# Tuning a minibinder against a bacterial GntR-type protein

The surface covered by this binder is mostly helical. It includes a stretch of aromatic and aliphatic side chains toward the target's C-terminus, a more polar helix near its N-terminus, and the loop leading into that helix. The target is a bacterial HTH gntR-type domain-containing protein, and the sequence shown may represent only one domain.

Target sequence: MIHFSDSGPIYLQIVEDFKLQLANGTLKSGEKLPSGRDLAIQIKVNPNTVARAYQELERQGITETRRGLGTFIVENKDLVPKLREAMSMKIIDDFLMYMKAAGFSADEIPALITEALRNKSDESQKKVEEN

The binder began as this helical, 66-residue minibinder: SPVARLRASLAYGTHPQRIFLMLQNGPAVFRELQRQHERGEITEEEMRRRLREFAEIYIELLAEPQ

The two are predicted to dock like this:
């Protein structure tokens, strides 16, 4: 289920949605993707935009085209772990962007993170030191 | 509140599913807080307090094992 935002090119949003589906297990390594035409119909996007998204996925090493058979997620045991790490880094980047936009200084943000981590683990802090 | 609803939505699911929900819904929560502040519905101090709660959700999610 793809929901497009007004920010950024549509084809990149399609690319990111496939990467998220891989990271959350909805798509699996080795799985065949819909044809570009079928996907364009399903998500009501210009076929050329989907073609560009598929080209970008292949350029990033996420998919491969098998002539006469279609487009497939590459079979690579490292792909999903790397995508999950990238998702975690994007969460951090978004967080930093939102805090800066709200007026928190770069010096304030590390302190916020440190205090938030301390609050989360307060009840078990002494037990961590012993165990 | 939008931050509380977001936290509740992350109570279940696998870690990647909860990260996906955060990536999908986090921007909307931030935009709603900004809009409330721009309209004068919340003060800047209240917005910063809610952004701190929002930040805690990010940090907790990232600190969890996969």
């Amino acid at each position: 289920m793809i929901h497009f935002s007004d920010s950024g090119p549509i084809y990149l949003q399609i690319v990111e949605d496939f990467k998220l589906q891989l990271a959350n297990g909805t798509l699996k390594s080795g799985e065949k993707l819909p044809s570009g035409r079928d996907l364009a119909i399903q998500i009501k996007v210009n076929p050329n935009t989907v073609a560009r998204a598929y080209q970008e996925l292949e350029r990033q090493g996420i998919t491969e085209t098998r002539r006469g058979l279609g487009t497939f997620i590459v079979e690579n045991k490292d792909l999903v772990p790397k995508l999950r790490e990238a998702m975690s880094m994007k969460i951090i980047d978004d967080f930093l962007m939102y805090m800066k936009a709200a007026g928190f200084s770069a010096d304030e943000i590390p302190a916020l993170i440190t205090e938030a981590l301390r609050n989360k683990s307060d009840e078990s802090q002494k037990k961590v030191e012993e165990n | 509140s939008p931050v509380a609803r977001l936290r509740a939505s992350l109570a279940y699911g696998t870690h990647p599913q909860r990260i996906f929900l955060m990536l999908q819904n986090g921007p909307a929560v931030f935009r709603e807080l900004q809009r409330q502040h721009e309209r004068g519905e919340i003060t800047e101090e209240e917005m910063r307090r809610r952004l701190r709660e929002f930040a805690e959700i990010y940090i907790e999610l990232l600190a969890e094992p996969q």

Every structure and outcome below was computed, so statements about binding describe a predicted interface that no experiment has tested. Each variant was made from the running best and compared with it. At first that was the starting design, which had no reliable placement on the target. Mutations always refer to the binder.

## 1. F54Y

This mutation added a hydroxyl to F54 in the binder's third helix, a residue with no assignable partners yet. The variant ranked worse, and the starting design remained the running best. The tyrosine version could not be placed reliably either, so no contact explained the decline.

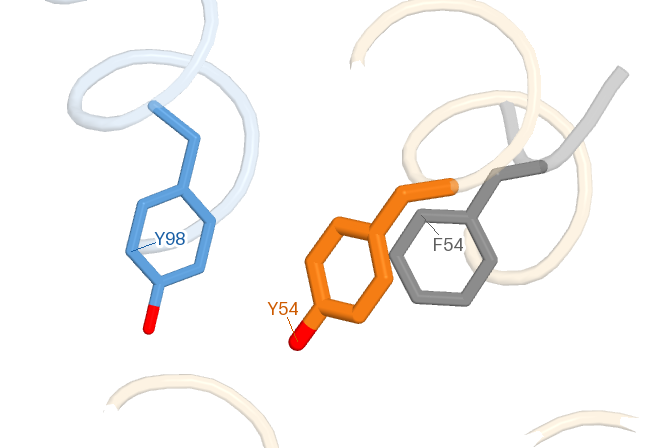
F54Y is shown near target Y98, with the old side chain in gray, the new one in orange and target residues in blue. Here and below, any dashes link polar atoms that lie close in one sampled model; the text goes by what most predictions agree on, which may be fewer bonds.

## 2. I19M and P27M

Methionines replaced I19 and P27 in the binder's second helix, where contacts were likewise undefined. The pair was computed to be unfavorable and was dropped. The binder's position stayed uncertain, and the effects of the two mutations could not be separated.

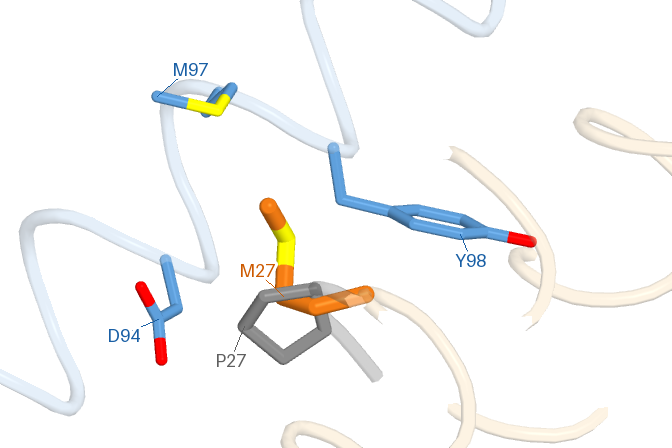
P27M is shown with target D94, M97 and Y98, with the old binder laid onto the new pose.

## 3. Q24F, M47F and F54L

Three residues without established partners changed together: Q24 in the binder's second helix, and M47 and F54 in its third. Predicted affinity rose, and this variant became the running best.

The binder now had a defined position. Its F24 rested against target Q13 and E16, its L54 met target Y98, and its F47 grazed target A101. Nonpolar contacts from both helices may have helped fix the orientation, although no single mutation could be credited.

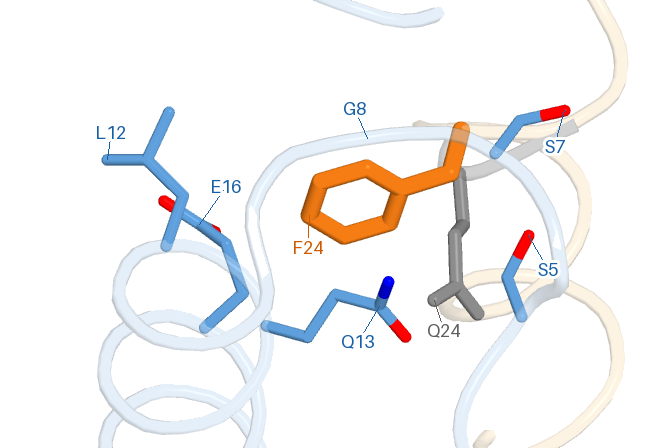
Q24F is shown with target S5, S7, G8, L12, Q13 and E16, with the old binder laid onto the new pose.

## 4. F20Y, Y58F and L61P

Binder F20 had lain against target Q13, E16, D17 and L20. Binder Y58 had touched target I91, D94, F95 and Y98, hydrogen-bonding to the last, while binder L61 had no consistent partner. Changing all three was predicted to be severely damaging, and none was kept.

The complex lost its defined arrangement. Proline lacks the backbone NH needed for helical hydrogen bonding, which made L61P a plausible culprit, though the other mutations may have contributed.

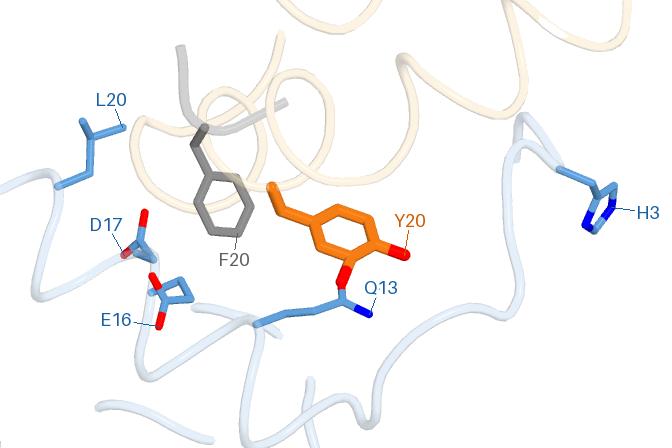
F20Y is shown with target H3, Q13, E16, D17 and L20.

## 5. L51D

Aspartate replaced binder L51, which had sat against target A101 and A102. Predicted affinity fell sharply, so leucine stayed. The variant had no dependable pose, probably because two alanine methyl groups offer a carboxylate nothing in return for the water it sheds on burial.

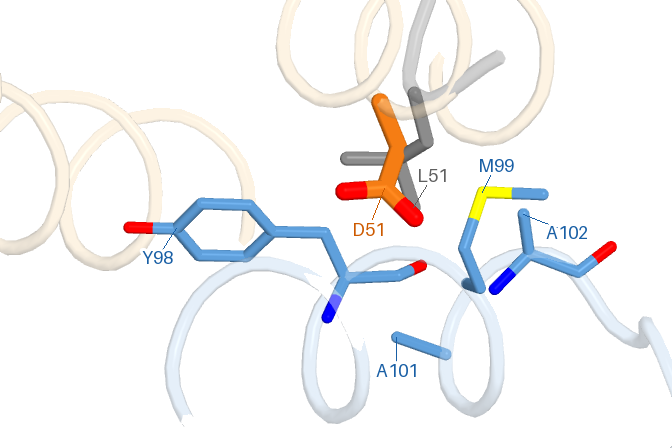
L51D is shown with target Y98, M99, A101 and A102.

## 6. F24Y and Y58F

Binder F24, beside target Q13 and E16, gained a hydroxyl, while binder Y58, hydrogen-bonded to target Y98, lost one. The variant ranked worse and was set aside. Its placement became uncertain. Either burying a new polar group or losing the hydrogen bond could have been responsible.

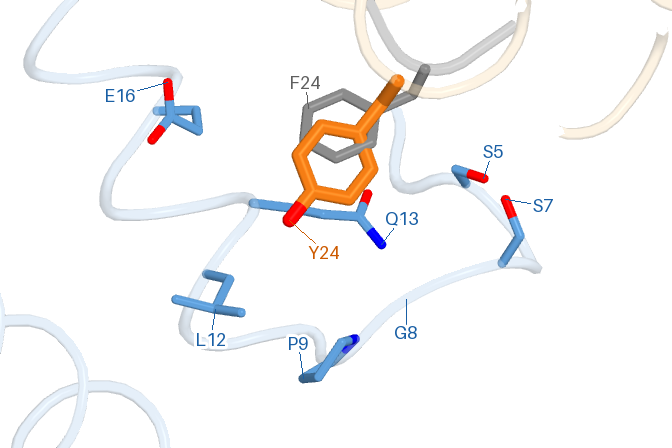
F24Y is shown with target S5, S7, G8, P9, L12, Q13 and E16.

## 7. L62M

Binder L62, which touched target I91, became a more flexible methionine. The mutation was predicted to be tolerated without benefit, leaving the running best unchanged. Methionine also reached target I91, apparently exchanging one nonpolar contact for an equivalent one.

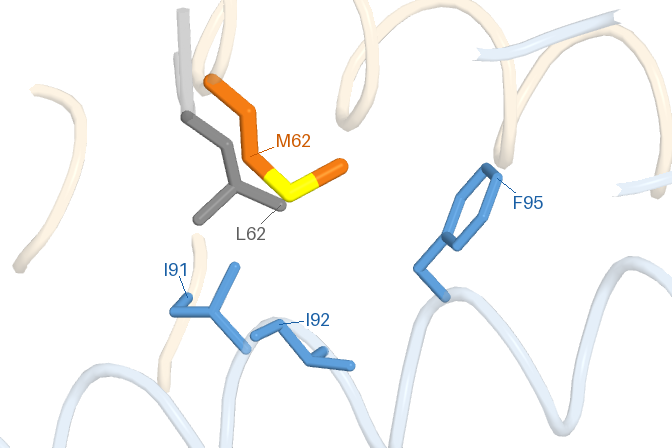
L62M is shown with target I91, I92 and F95.

## 8. L62A

The same leucine beside target I91 was next shortened to alanine. Predicted affinity stayed about level, and leucine was retained. Alanine made no lasting contact with the target, which suggested that this position contributed little. A residue can touch the target without doing much for the interface.

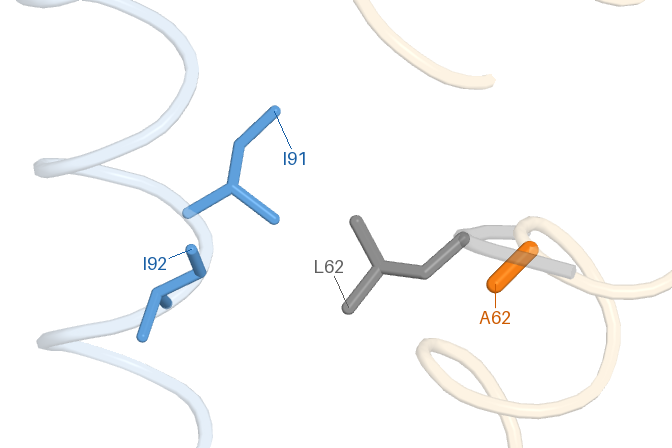
L62A is shown with target I91 and I92.

## 9. Y58W and I59L

Binder Y58 had contacted target I91, D94, F95 and Y98, and its neighbor I59 had contacted target F95 and A116. The double mutation was computed to be favorable and entered the running best.

Tryptophan lay against target I91, F95 and Y98, giving up the D94 contact and the hydrogen bond to Y98. Leucine kept isoleucine's partners. The broader indole ring may have covered the hydrophobic patch better, but this variant alone could not apportion the gain.

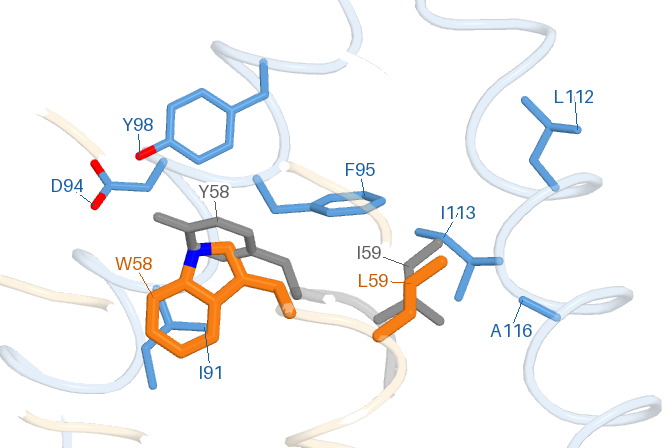
Y58W and I59L are shown with target I91, D94, F95, Y98, L112, I113 and A116.

## 10. P16I

Isoleucine replaced binder P16, which only brushed target L20 and N24. The variant ranked about the same and was not adopted. Isoleucine made fuller contact with both residues, so extra nonpolar packing alone seemed to be worth little here.

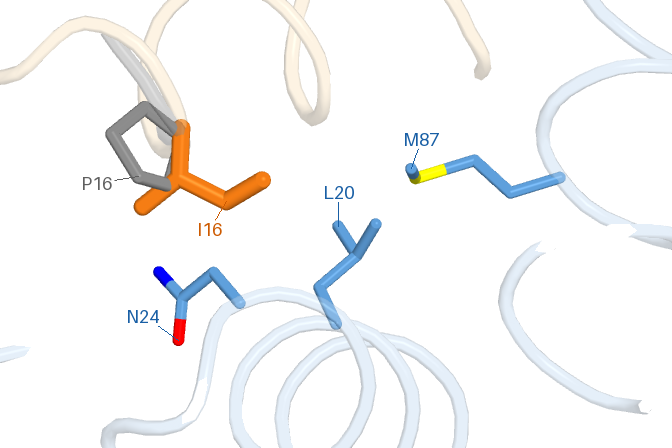
P16I is shown with target L20, N24 and M87.

## 11. L51A

Binder L51, facing target A101 and A102, was trimmed to alanine. This was predicted to be advantageous and was carried forward.

Alanine preserved both contacts, and binder F47 now settled against target A101. A smaller side chain probably let the helices approach more closely. Together with L51D, the result pointed to a site suited to something both small and nonpolar.

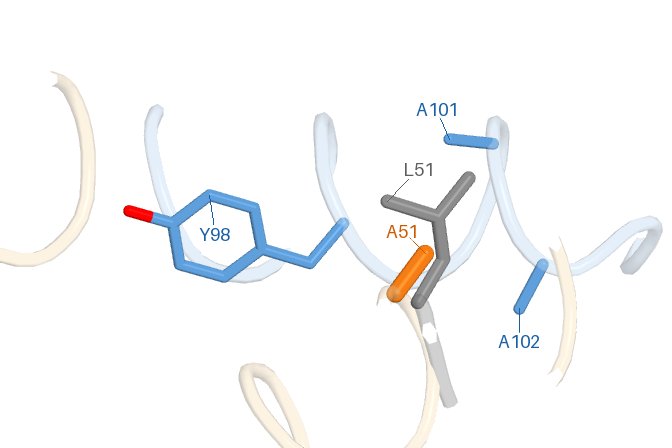
L51A is shown with target Y98, A101 and A102.

## 12. A28R and L59K

Positive charges replaced binder A28, in marginal contact with target S7, and binder L59, which lay on target F95 and A116. Predicted affinity fell, and both mutations were discarded.

Arginine formed a hydrogen bond to the backbone of target S7. Lysine found no stable partner, however, and binder A63 lost its contact with target K120. The lost packing probably outweighed the new bond, although neither mutation was tested alone.

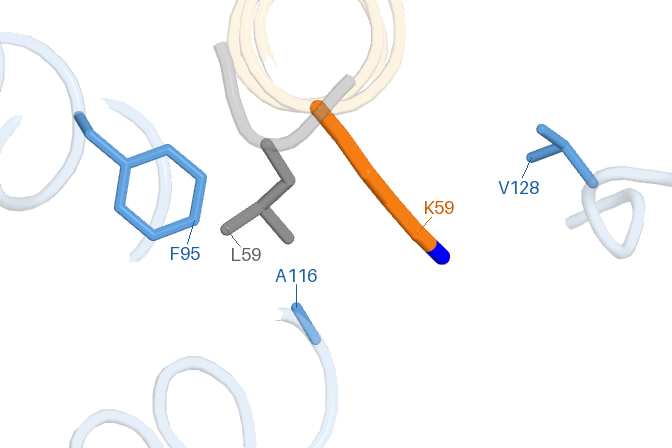
L59K is shown with target F95, A116 and V128.

## 13. F20L

Leucine replaced binder F20, which at this stage touched target Q13, E16 and D17. The variant ranked better and took over as the running best.

The new side chain contacted target E16, D17 and L20. Nearby, binder P16 gained packing against target L20, and binder L21 against target S5. Removing the rigid ring may have allowed this part of the second helix to sit more snugly.

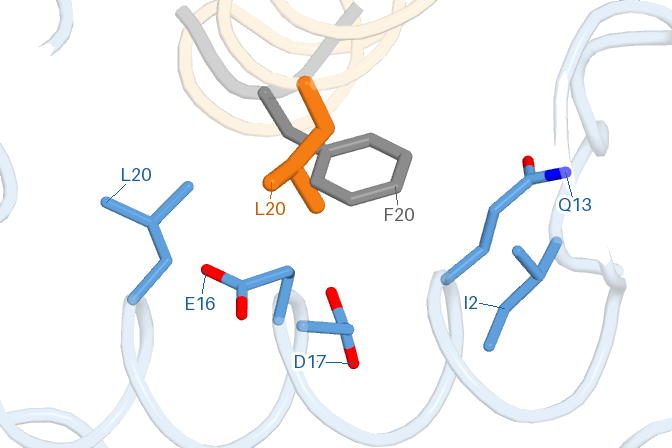
F20L is shown with target I2, Q13, E16, D17 and L20.

## 14. P16R

Binder P16, now resting on target L20, became arginine. Predicted affinity rose, and the mutation was kept.

Arginine lay along target D17, L20 and Q21 and formed a salt bridge with D17, while binder L23 lost contact with target I91. Isoleucine had also removed the proline, in an earlier background, without any benefit. The charge pairing was therefore the likelier source of the gain.

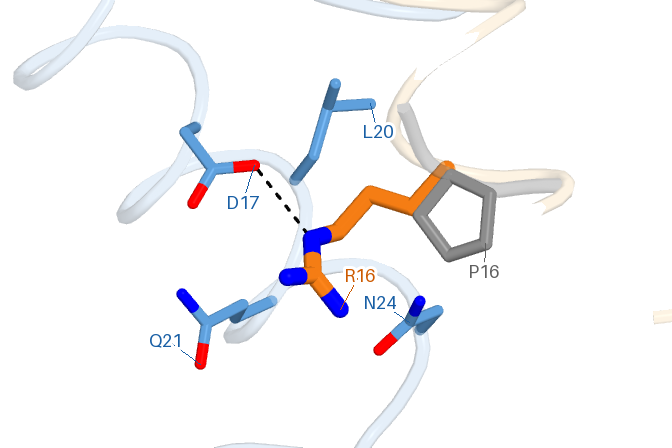
P16R is shown with target D17, L20, Q21 and N24.

## 15. W58Y

Binder W58, lying on target I91, F95 and Y98, reverted to tyrosine. The reversal was computed to be unfavorable, so tryptophan stayed.

Tyrosine kept those partners and added packing and a hydrogen bond with target D94, while binder Q17 reached target H3. The longer list of contacts did not explain the result, but broad hydrophobic coverage may have mattered more than a polar bond. By isolating position 58, this variant supported a role for tryptophan in the gain of variant 9.

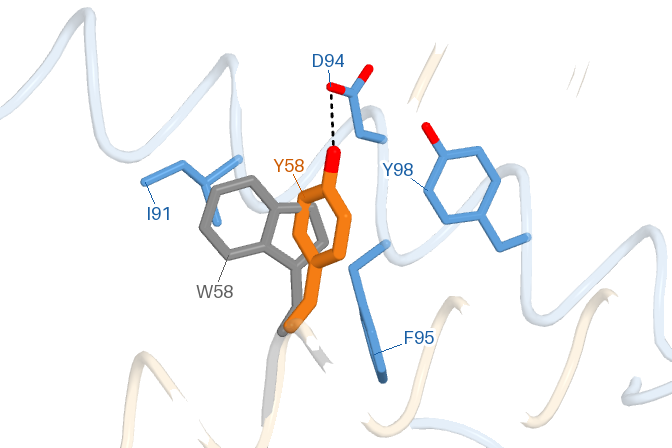
W58Y is shown with target I91, D94, F95 and Y98.

## 16. L62M

Methionine again replaced binder L62, still beside target I91, this time in the updated running best. The change was computed to be neutral and was not retained. The same contact persisted, reinforcing the impression of a permissive position.

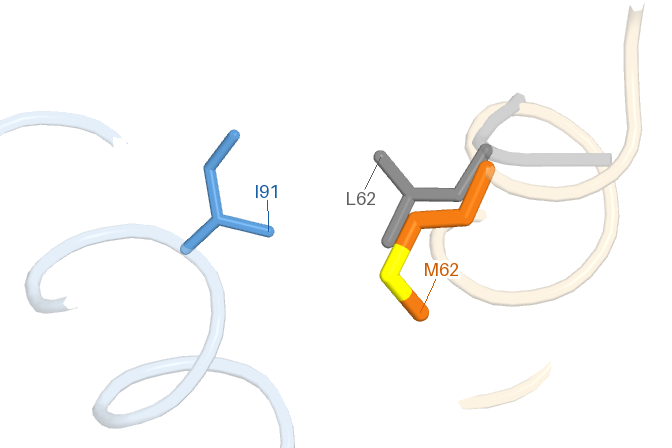
L62M is shown with target I91.

## 17. R48E and A51D

Acidic residues replaced binder R48, which touched target A102, and binder A51, which touched target A101 and A102. The variant ranked far worse, and the running best stood.

The binder could no longer be placed with confidence. Aspartate at position 51 had already produced a similar result alone, so burying that charge was the likely cause. The contribution of R48E remained unknown.

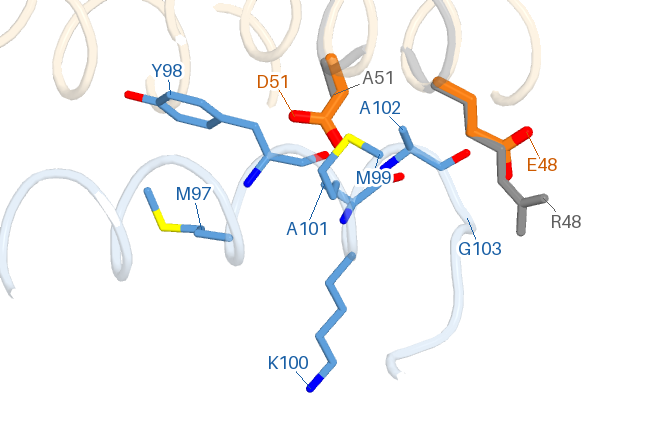
A51D and R48E are shown with target residues M97 through G103, with the variant laid onto the earlier design's pose.

## 18. G26T

Threonine replaced binder G26, whose backbone hydrogen-bonded to target Y98. The mutation was predicted to be highly damaging and was rejected.

Threonine both hydrogen-bonded to and leaned against target Y98, and binder L59 gained contact with target A116, so the contacts offered no clear explanation. One possibility is that a branched side chain strained a close approach that glycine allowed.

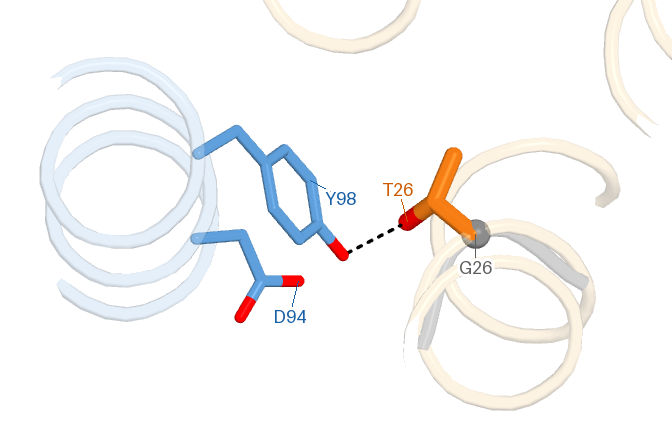
G26T is shown with target D94 and Y98.

## The resulting design

The overall best was variant 14, which carried P16R, F20L, Q24F, M47F, L51A, F54L, Y58W and I59L. It ranked far better than the starting design and had a confidently predicted interface.

Final sequence: SPVARLRASLAYGTHRQRILLMLFNGPAVFRELQRQHERGEITEEEFRRRARELAEIWLELLAEPQ

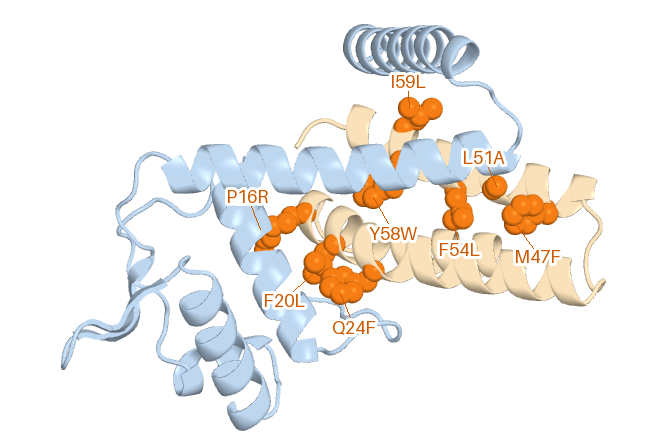
The whole final complex is shown with the target in pale blue, the binder in pale orange and the side chains that differ from the start as orange spheres.

## What this target wants from a binder

The predictions favored nonpolar side chains of well-matched size along the binder's third helix. Tryptophan was preferred to tyrosine at position 58, over target I91, F95 and Y98, whereas alanine was preferred to leucine at position 51, opposite target A101 and A102. Binder F47, L54 and L59 extended this face, though their individual contributions were not isolated. Position 62 accepted leucine, methionine or alanine about equally.

On the second helix, the predictions favored arginine at position 16 to pair with target D17, leucine over phenylalanine at position 20, and glycine at position 26 beside target Y98. Binder F24, introduced as part of a triple mutation, covered target G8, L12, Q13 and E16, while the unchanged binder N25 hydrogen-bonded to target S5 and S7.

The clearest predicted liabilities were aspartate at binder position 51 and threonine at position 26. Proline at 61, lysine at 59, glutamate at 48, phenylalanine at 58 and tyrosine at 20 or 24 also merit caution, although each appeared only alongside other mutations. Overall, the predictions rewarded close nonpolar fit and a well-placed charge pair more consistently than added hydrogen bonds.